A nanobody against an aminoglycoside phosphotransferase

The target, an aminoglycoside phosphotransferase from Pseudomonadota, has this sequence: MAEWPRGWWPIENLDHRRAFREELEAEVGAGHLLKGMALDAIARRDGSDDYLFAAEDGRVAEVRLTFGNHPERPPWPEAVLYESLEAWRRSRRGDMQN

The binder is a nanobody that starts as: QVQLQESGGGLVQAGGSLRLSCAASGTTSSIKLRGWYRQAPGKEREFVAAILRNGNTLYADSVKGRFTISRDNAKNTVYLQMNSLKPEDTAVYYCAVGFIGGFRPSDIDYWGQGTQVTVSS

The two are predicted to dock like this:
């Protein structure tokens, strides 16, 4: 039984998690919703640049990374912050497997 | 449309080194990921290494510490330096580019024709 919504896969390789954390940090500029948050990449959506990041306080952010070679101007990278992993899973209820 | 040309494959003894090159031409401004994949006989094509537009690198666990991906942006070329080669590294190696930052084979938009690497014991 899969824990993740359809099309989402965990990122378990620690170097891969570091690389995507560093990508997020490079994209987040002054004024961005996520600026100053310590976040770790925990999952990625197949066929897209959508990533799920987790904070130590239990919040998660779904982010569409741009993979630009520069800091982005807000609101890019587009992000939605959820109060918890479970809240994010509820927003994906249509994609959850039975 | 992107065209990819690999070079540098060959036969090498275990413990040896090879350097693969992949030159890209055509419409390259949308490329977010450049990488190397390999396919041994009877196996699925698997991720080896990738470099993202900002220079960050990704490696499969099986090659980390032995292989190094790098690039020369002026030449639109990526390289794979393969050190400490083992017989299990024997495969056809494919250059790849993607227009998204994902590195699973299904995320890749263009593939090279492949270059054979054979590591003898």
């Amino acid at each position: 039984m899969a824990e993740w919504p359809r099309g989402w896969w965990p990122i378990e390789n620690l170097d891969h998690r570091r690389a995507f954390r560093e990508e997020l940090e490079a994209e987040v500029g002054a004024g961005h919703l996520l600026k100053g948050m310590a976040l770790d990449a925990i999952a990625r959506r197949d066929g897209s640049d959508d990533y799920l990041f987790a904070a130590e306080d239990g919040r998660v952010a779904e982010v569409r990374l741009t993979f630009g070679n520069h800091p982005e101007r807000p609101p890019w990278p587009e992000a939605v912050l959820y109060e918890s992993l479970e809240a994010w899973r509820r927003s994906r209820r249509g994609d959850m497997q039975n | 449309q992107v065209q990819l040309q690999e070079s540098g494959g060959g036969l090498v003894q275990a413990g040896g080194s090879l350097r693969l090159s992949c030159a890209a031409s055509g419409t390259t401004s949308s490329i977010k990921l450049r990488g190397w994949y390999r396919q041994a006989p009877g196996k699925e094509r698997e991720f080896v290494a990738a470099i993202l537009r900002n220079g960050n690198t990704l490696y499969a666990d099986s090659v980390k510490g032995r292989f190094t991906i790098s690039r020369d942006n002026a030449k639109n070329t990526v390289y794979l330096q393969m050190n400490s080669l083992k017989p299990e590294d024997t495969a056809v190696y494919y250059c790849a580019v993607g227009f998204i930052g994902g590195f699973r084979p299904s995320d890749i938009d263009y593939w090279g024709q492949g270059t054979q690497v054979t590591v003898s014991s």

The site spans a helix bearing the target's D15, H16, A19, F20, E22 and E23, an acidic loop from D46 to D49 with the strand residue R44 beside it, and a second loop from T66 to N69. The binder's CDR2 lies along the helix and reaches the second loop, while CDR3 meets the acidic loop and one end of the helix. Residues are numbered sequentially along each chain, not by an antibody scheme.

All structures and outcomes described here are computed predictions, and none comes from an experiment. Each variant is made from the template, meaning the best design so far, and is compared with it.

The I100N variant is predicted to bind the target worse than the template. In CDR3, I100 rests against the target's G47, S48 and D49. Asparagine exchanges that branched hydrocarbon for a polar amide, which may cover the loop less well, although the variant's position is too uncertain to show new contacts. The template keeps I100.

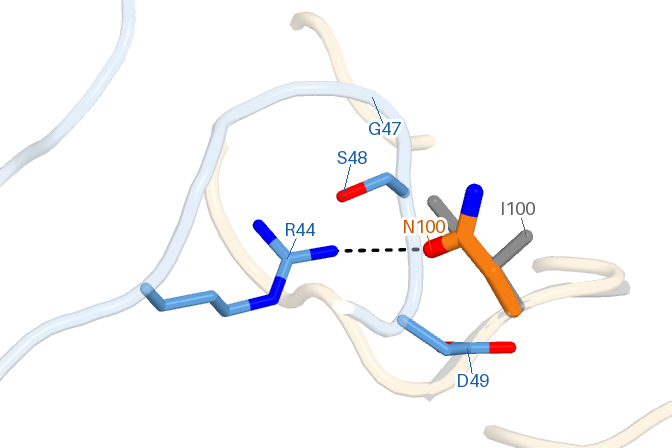
I100N near the target's R44, G47, S48 and D49, with the old side chain in gray, the new one in orange and target residues in blue. Here and below, any dashes link polar atoms that lie close in one sampled model; the text goes by what most predictions agree on, which may be fewer bonds.

Versus the template, the L58V variant is probably the weaker binder. L58, in CDR2, lies against the rings of H16 and F20 on the target helix. Valine is also hydrophobic but is a carbon shorter, and may fall short of them. No dependable model of the complex emerges to check this, and leucine stays.

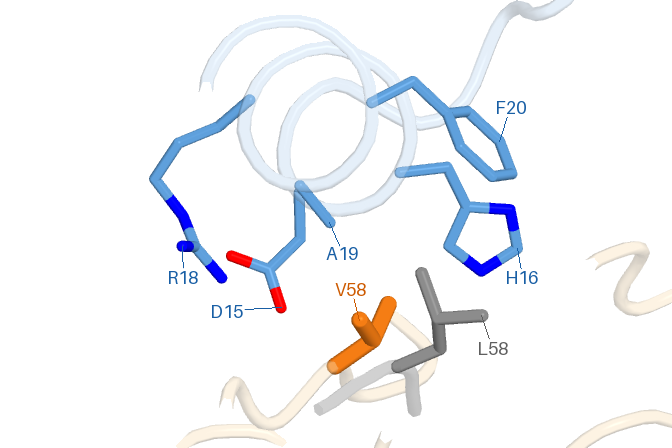
L58V beside the target's H16, A19 and F20.

Once D107N is made, the binder is expected to grip the target more loosely. D107, in CDR3, forms a salt bridge with the target's R44 and a hydrogen bond to the backbone of G47, but also sits near the like-charged D46. Asparagine removes both the repulsion and the salt bridge, and the variant cannot be placed reliably. The attraction seems to matter more than the repulsion, and D107 is retained.

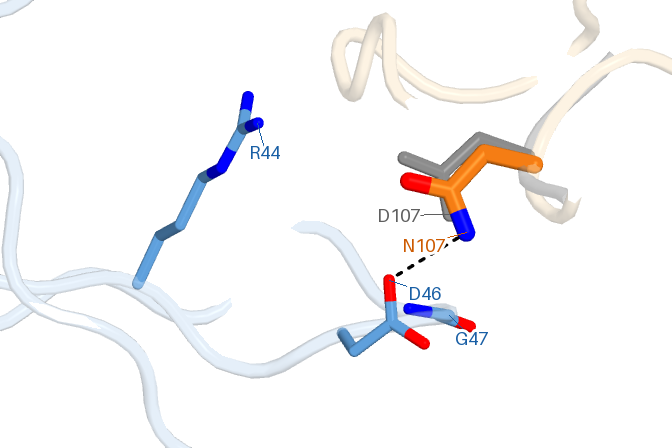
D107N with the target's R44, D46 and G47.

Carrying L52Y, the binder is predicted to bind far worse than the template. L52, in CDR2, touches the ring of the target's F67. Tyrosine might in principle stack there, but the modelled complex has no well-defined arrangement. A rigid ring with a hydroxyl is plausibly too large for the space that leucine fills, and the replacement is dropped.

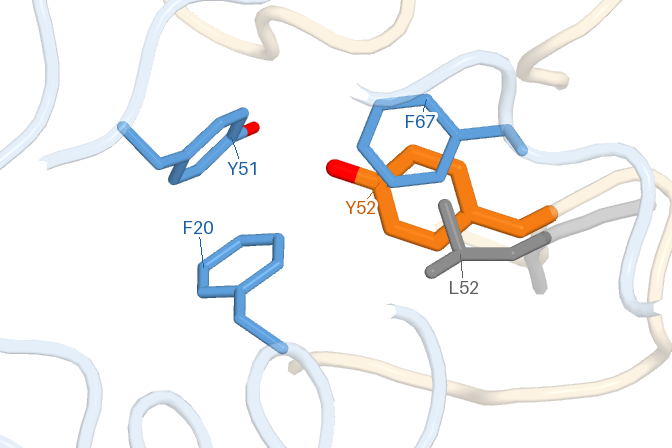
L52Y among the target's F20, Y51 and F67.

If P105R were made, binding would probably be about the same. Neither proline nor arginine at this CDR3 position keeps a steady contact with the target, so the added charge finds no partner. Elsewhere, the binder's F47 gains contact with the target's H16, and the binder's K32 loses a hydrogen bond to the backbone of T66. With no net gain, the template is unchanged.

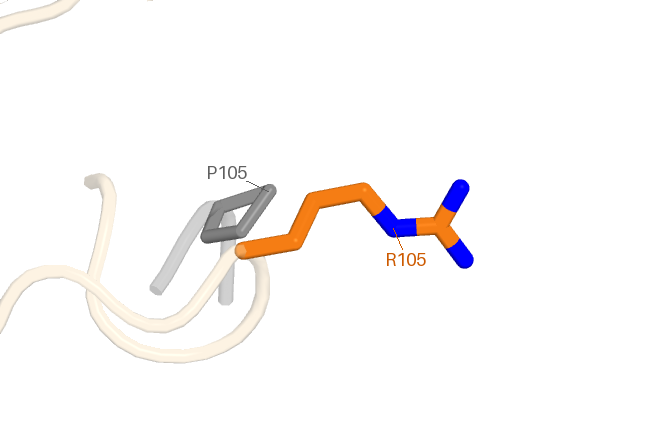
P105R, with no target residue close enough to be drawn.

The D107E variant probably binds the target better. Glutamate preserves the salt bridge with R44 and the hydrogen bond to G47, and it remains near D46. Its extra methylene lengthens the side chain, which now also lies against G47. The likely benefit is a closer fit with the charge intact, even though the binder's K32 loses its bond to T66. This variant becomes the template.

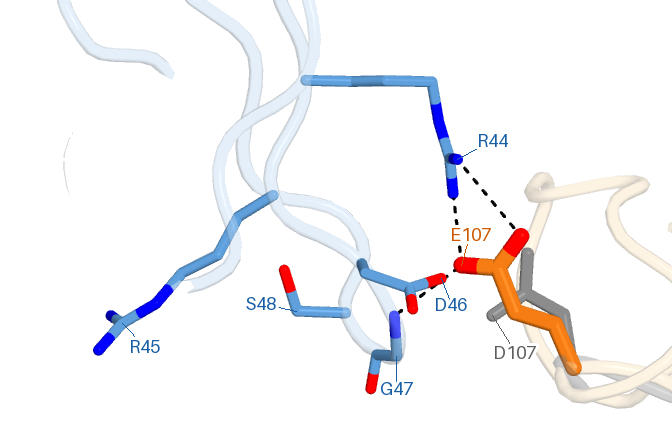
D107E beside the target's R44, D46, G47 and S48.

Versus the template, the L52F+N56H variant is probably a far weaker binder. Both replacements put rings into CDR2, one where leucine meets the target's F67 and one where asparagine hydrogen-bonds to the helix at the backbone of A19. The new contacts cannot be established. The resemblance to L52Y suggests crowding at position 52, but histidine could also be responsible, and neither replacement is kept.

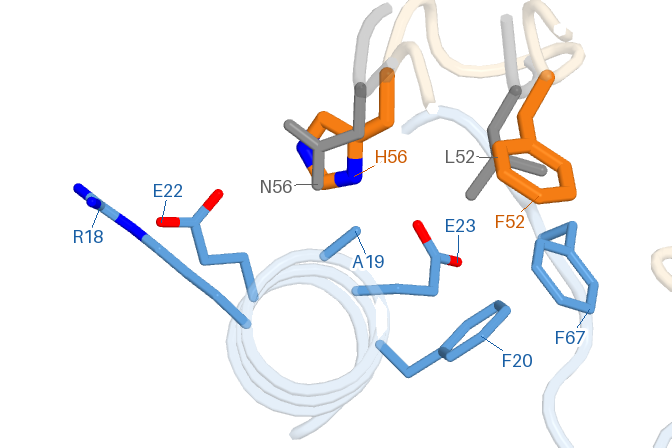
L52F+N56H with the target's A19, F20, E22, E23 and F67.

Once N54G+R104N is made, the binder is expected to grip the target more tightly. In CDR2, N54 gives up a hydrogen bond to the target's E23, leaving a glycine that only grazes N69. In CDR3, R104 gives up contact with W9 and a salt bridge with D46, leaving an asparagine that brushes R44 and D46. The binder's R53 also moves off G68 and N69 and bonds to the backbone of T66.

These mostly lost contacts do not explain the gain. Glycine may let CDR2 settle more comfortably, but neither replacement is tested alone, so the credit belongs to the pair. Both enter the template.

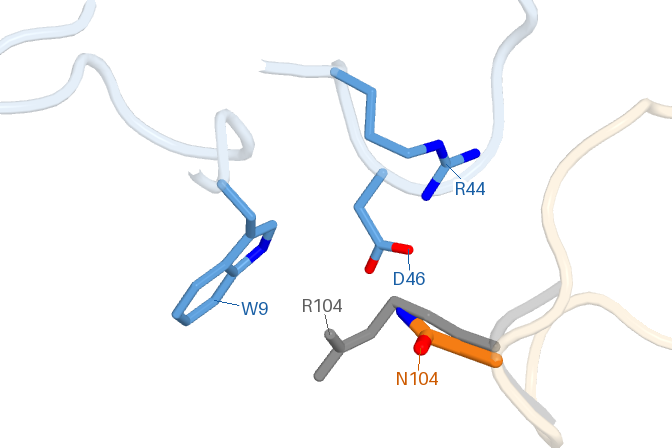
R104N near the target's W9, R44 and D46.

Carrying E107Y, the binder is predicted to bind far worse. Tyrosine removes the carboxylate that pairs with the target's R44 and brings a bulky ring to the place where glutamate fits against G47. The variant finds no convincing position on the target. Together with D107N, this points to a need for negative charge here, and E107 remains.

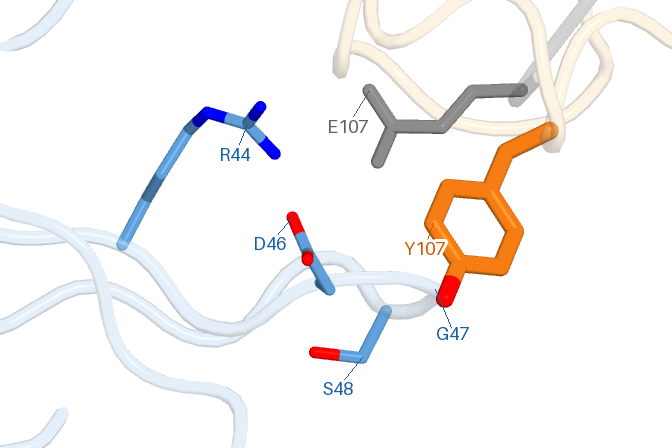
E107Y with the target's R44, D46, G47 and S48.

If N56R were made, binding would probably be improved. In the current template, N56 touches the target's A19 and hydrogen-bonds to its backbone. Arginine loses that bond, but stretches along A19, E22 and E23 and forms a salt bridge with E23. A long, positively charged side chain appears well matched to this acidic face of the helix. R56 joins the template.

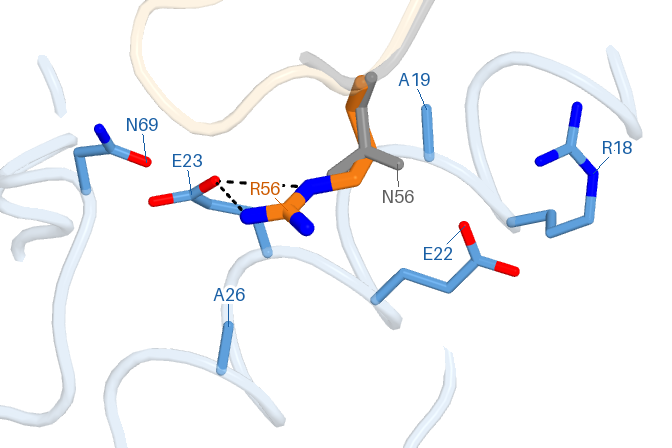
N56R along the target's A19, E22, E23 and A26.

The I100N+P105R variant probably binds the target far worse. N100 hydrogen-bonds to the backbone of the target's G47 and touches S48, but loses isoleucine's contact with D49. R105 again has no lasting partner, while the binder's E107 comes up against the like-charged D46. Poorer coverage of the acidic loop is a plausible cause, though this variant alone cannot divide the loss between its replacements. Both are set aside.

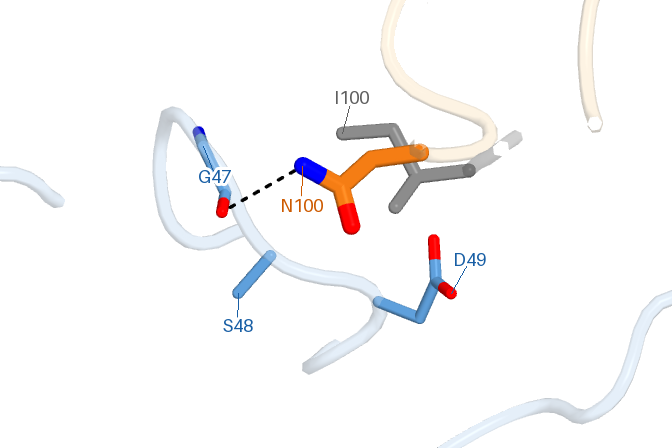
I100N, from the double variant, at the target's G47, S48 and D49.

Versus the template, the I100K variant is probably a far weaker binder. Lysine touches G47, S48 and D49 just as isoleucine does, but forms no salt bridge with D49. The binder's R56 gains a hydrogen bond to the backbone of E22, and E107 again meets D46. The contacts hardly account for so large a loss. Partly burying an unpaired charge may be costly, and I100 stays.

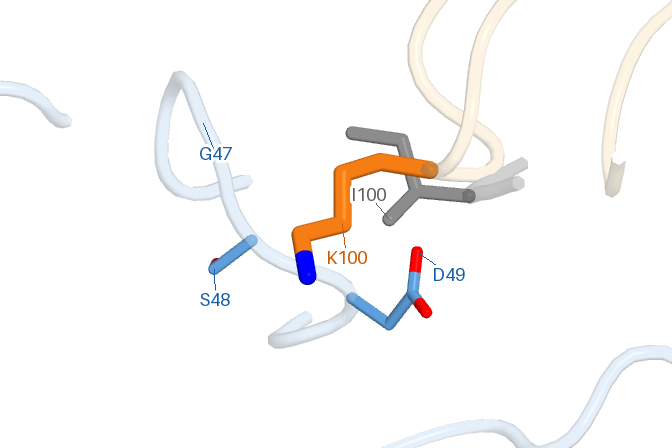
I100K against the target's G47, S48 and D49.

Once I100N is made by itself in the current template, the binder is expected to grip the target more loosely. Asparagine bonds to the backbone of G47 and touches G47 and S48, but misses D49, and the binder's E107 loses its snug fit against G47. The new hydrogen bond apparently cannot make up for isoleucine's nonpolar surface. The loss is smaller than with I100N+P105R, hinting that R105 carries a cost in that setting. The template is unchanged.

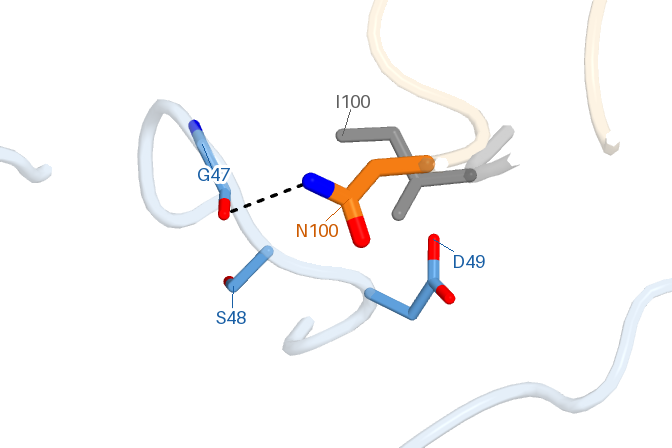
I100N alone, beside the target's G47, S48 and D49.

Carrying G101A, the binder is predicted to bind far worse. G101, in CDR3, hydrogen-bonds through its backbone to the target's D49. Alanine keeps the bond and adds contact with F67. Elsewhere in the binder, N104 loses a hydrogen bond that it makes to D46 in the template, and R56 leaves A19 while bonding to the backbone of E22. Even a methyl group may be enough to shift the binder or strain a loop shape that glycine permits. G101 is retained.

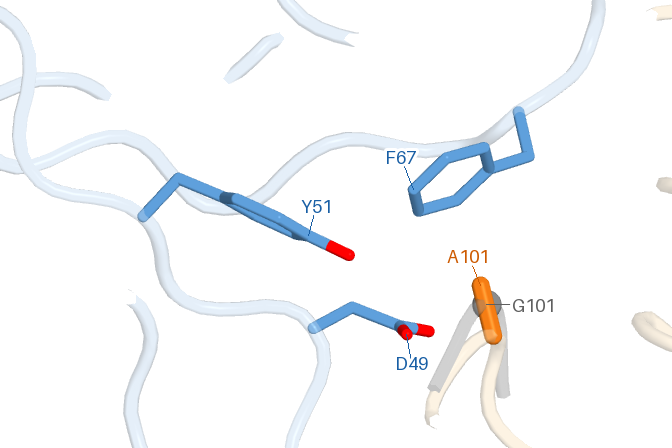
G101A near the target's D49, Y51 and F67.

If L58P+G101R were made, binding would probably be severely compromised. Proline removes the leucine that covers the target's H16 and F20 and constrains the CDR2 backbone. Arginine might seem a natural partner for D49, but it goes where even alanine is poorly tolerated. The model leaves the binder's position unresolved, and either replacement could be to blame. Neither is carried forward.

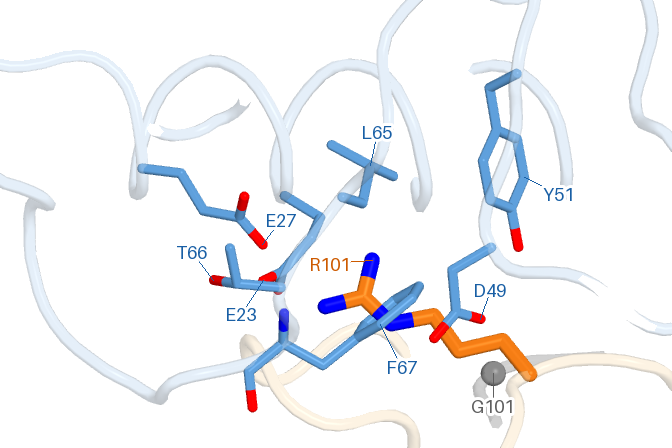
G101R, with the variant laid onto the template's pose, near the target's D49, Y51, T66 and F67.

The G54Y variant probably binds the target far worse. G54 makes only glancing contact with the target's E23 and N69, which might suggest room to fill, yet with tyrosine no trustworthy complex is modelled. Earlier templates accommodate asparagine here, so the difficulty may be the ring's bulk more than the presence of a side chain. Glycine stays.

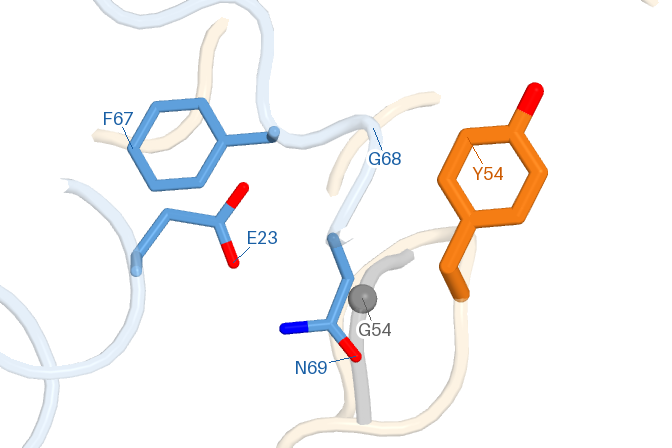
G54Y near the target's E23, F67, G68 and N69.

Versus the template, the L58T+G101F variant is probably a far weaker binder. Threonine offers the target's H16 and F20 a shorter, more polar side chain, while phenylalanine adds a ring where the CDR3 backbone approaches D49. How the variant would sit remains unclear. The result agrees with the single replacements at both positions without separating their effects, and the pair is discarded.

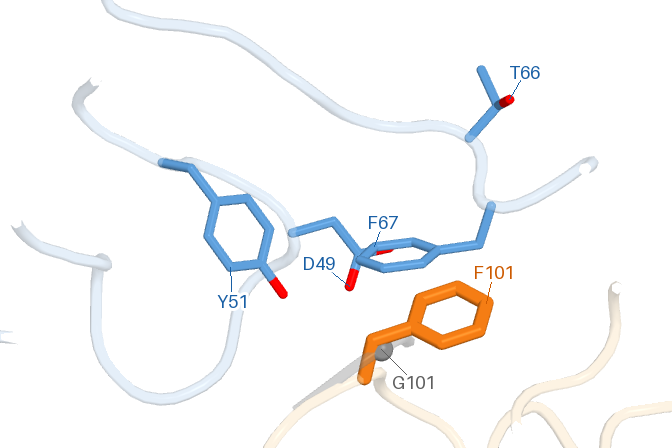
G101F among the target's D49, Y51, T66 and F67.

Once R56K is made, the binder is expected to grip the target more loosely. Lysine keeps the positive charge and the contact with E22, and hydrogen-bonds to N69, but loses the contact with A19 and the salt bridge with E23. The binder's K64 also no longer rests against D15. Charge alone seems insufficient, and arginine's longer reach and broad guanidinium group probably suit the helix better. R56 is kept.

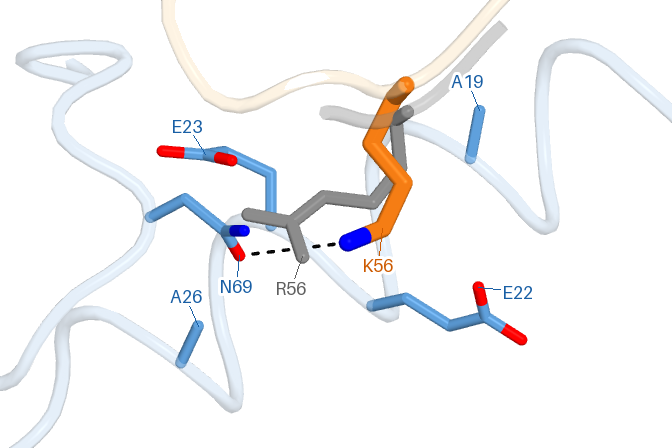
R56K with the target's A19, E22, E23 and N69.

The best design overall carries N54G+N56R+R104N+D107E. It is predicted to bind far better than the starting nanobody, with moderate confidence in the modelled interface.

Its sequence is: QVQLQESGGGLVQAGGSLRLSCAASGTTSSIKLRGWYRQAPGKEREFVAAILRGGRTLYADSVKGRFTISRDNAKNTVYLQMNSLKPEDTAVYYCAVGFIGGFNPSEIDYWGQGTQVTVSS

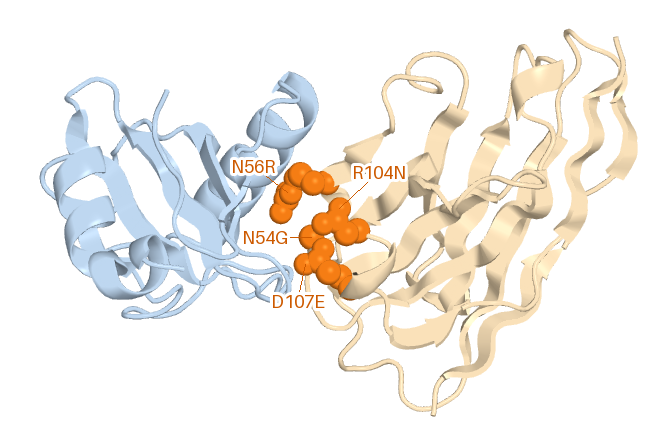
The final complex, with the target in pale blue, the binder in pale orange and the side chains that differ from the start as orange spheres.

Against this target, the predictions favor a close-fitting nonpolar center with well-placed charges around it. Leucines at binder positions 52 and 58 cover the target's F67, F20 and H16, with F103 also lying against the last two. Isoleucine at 100 covers G47 to D49, and glycine at 101 presents its backbone to D49. The preferred charges are arginine at 56, reaching E23, and glutamate at 107, pairing with R44. Glycine at 54 and asparagine at 104 are favored as a pair. The binder's K32 and K64 form further salt bridges with D49 and D15, though they are never varied.

The predictions argue against rings at 52 or 54, shorter side chains at 58, polar or positively charged ones at 100, any side chain at 101, and loss of the negative charge at 107. Arginine at 105, which has no partner, offers no benefit. At this site, an added contact or a conserved charge is expected to help only when the side chain's size and shape also fit.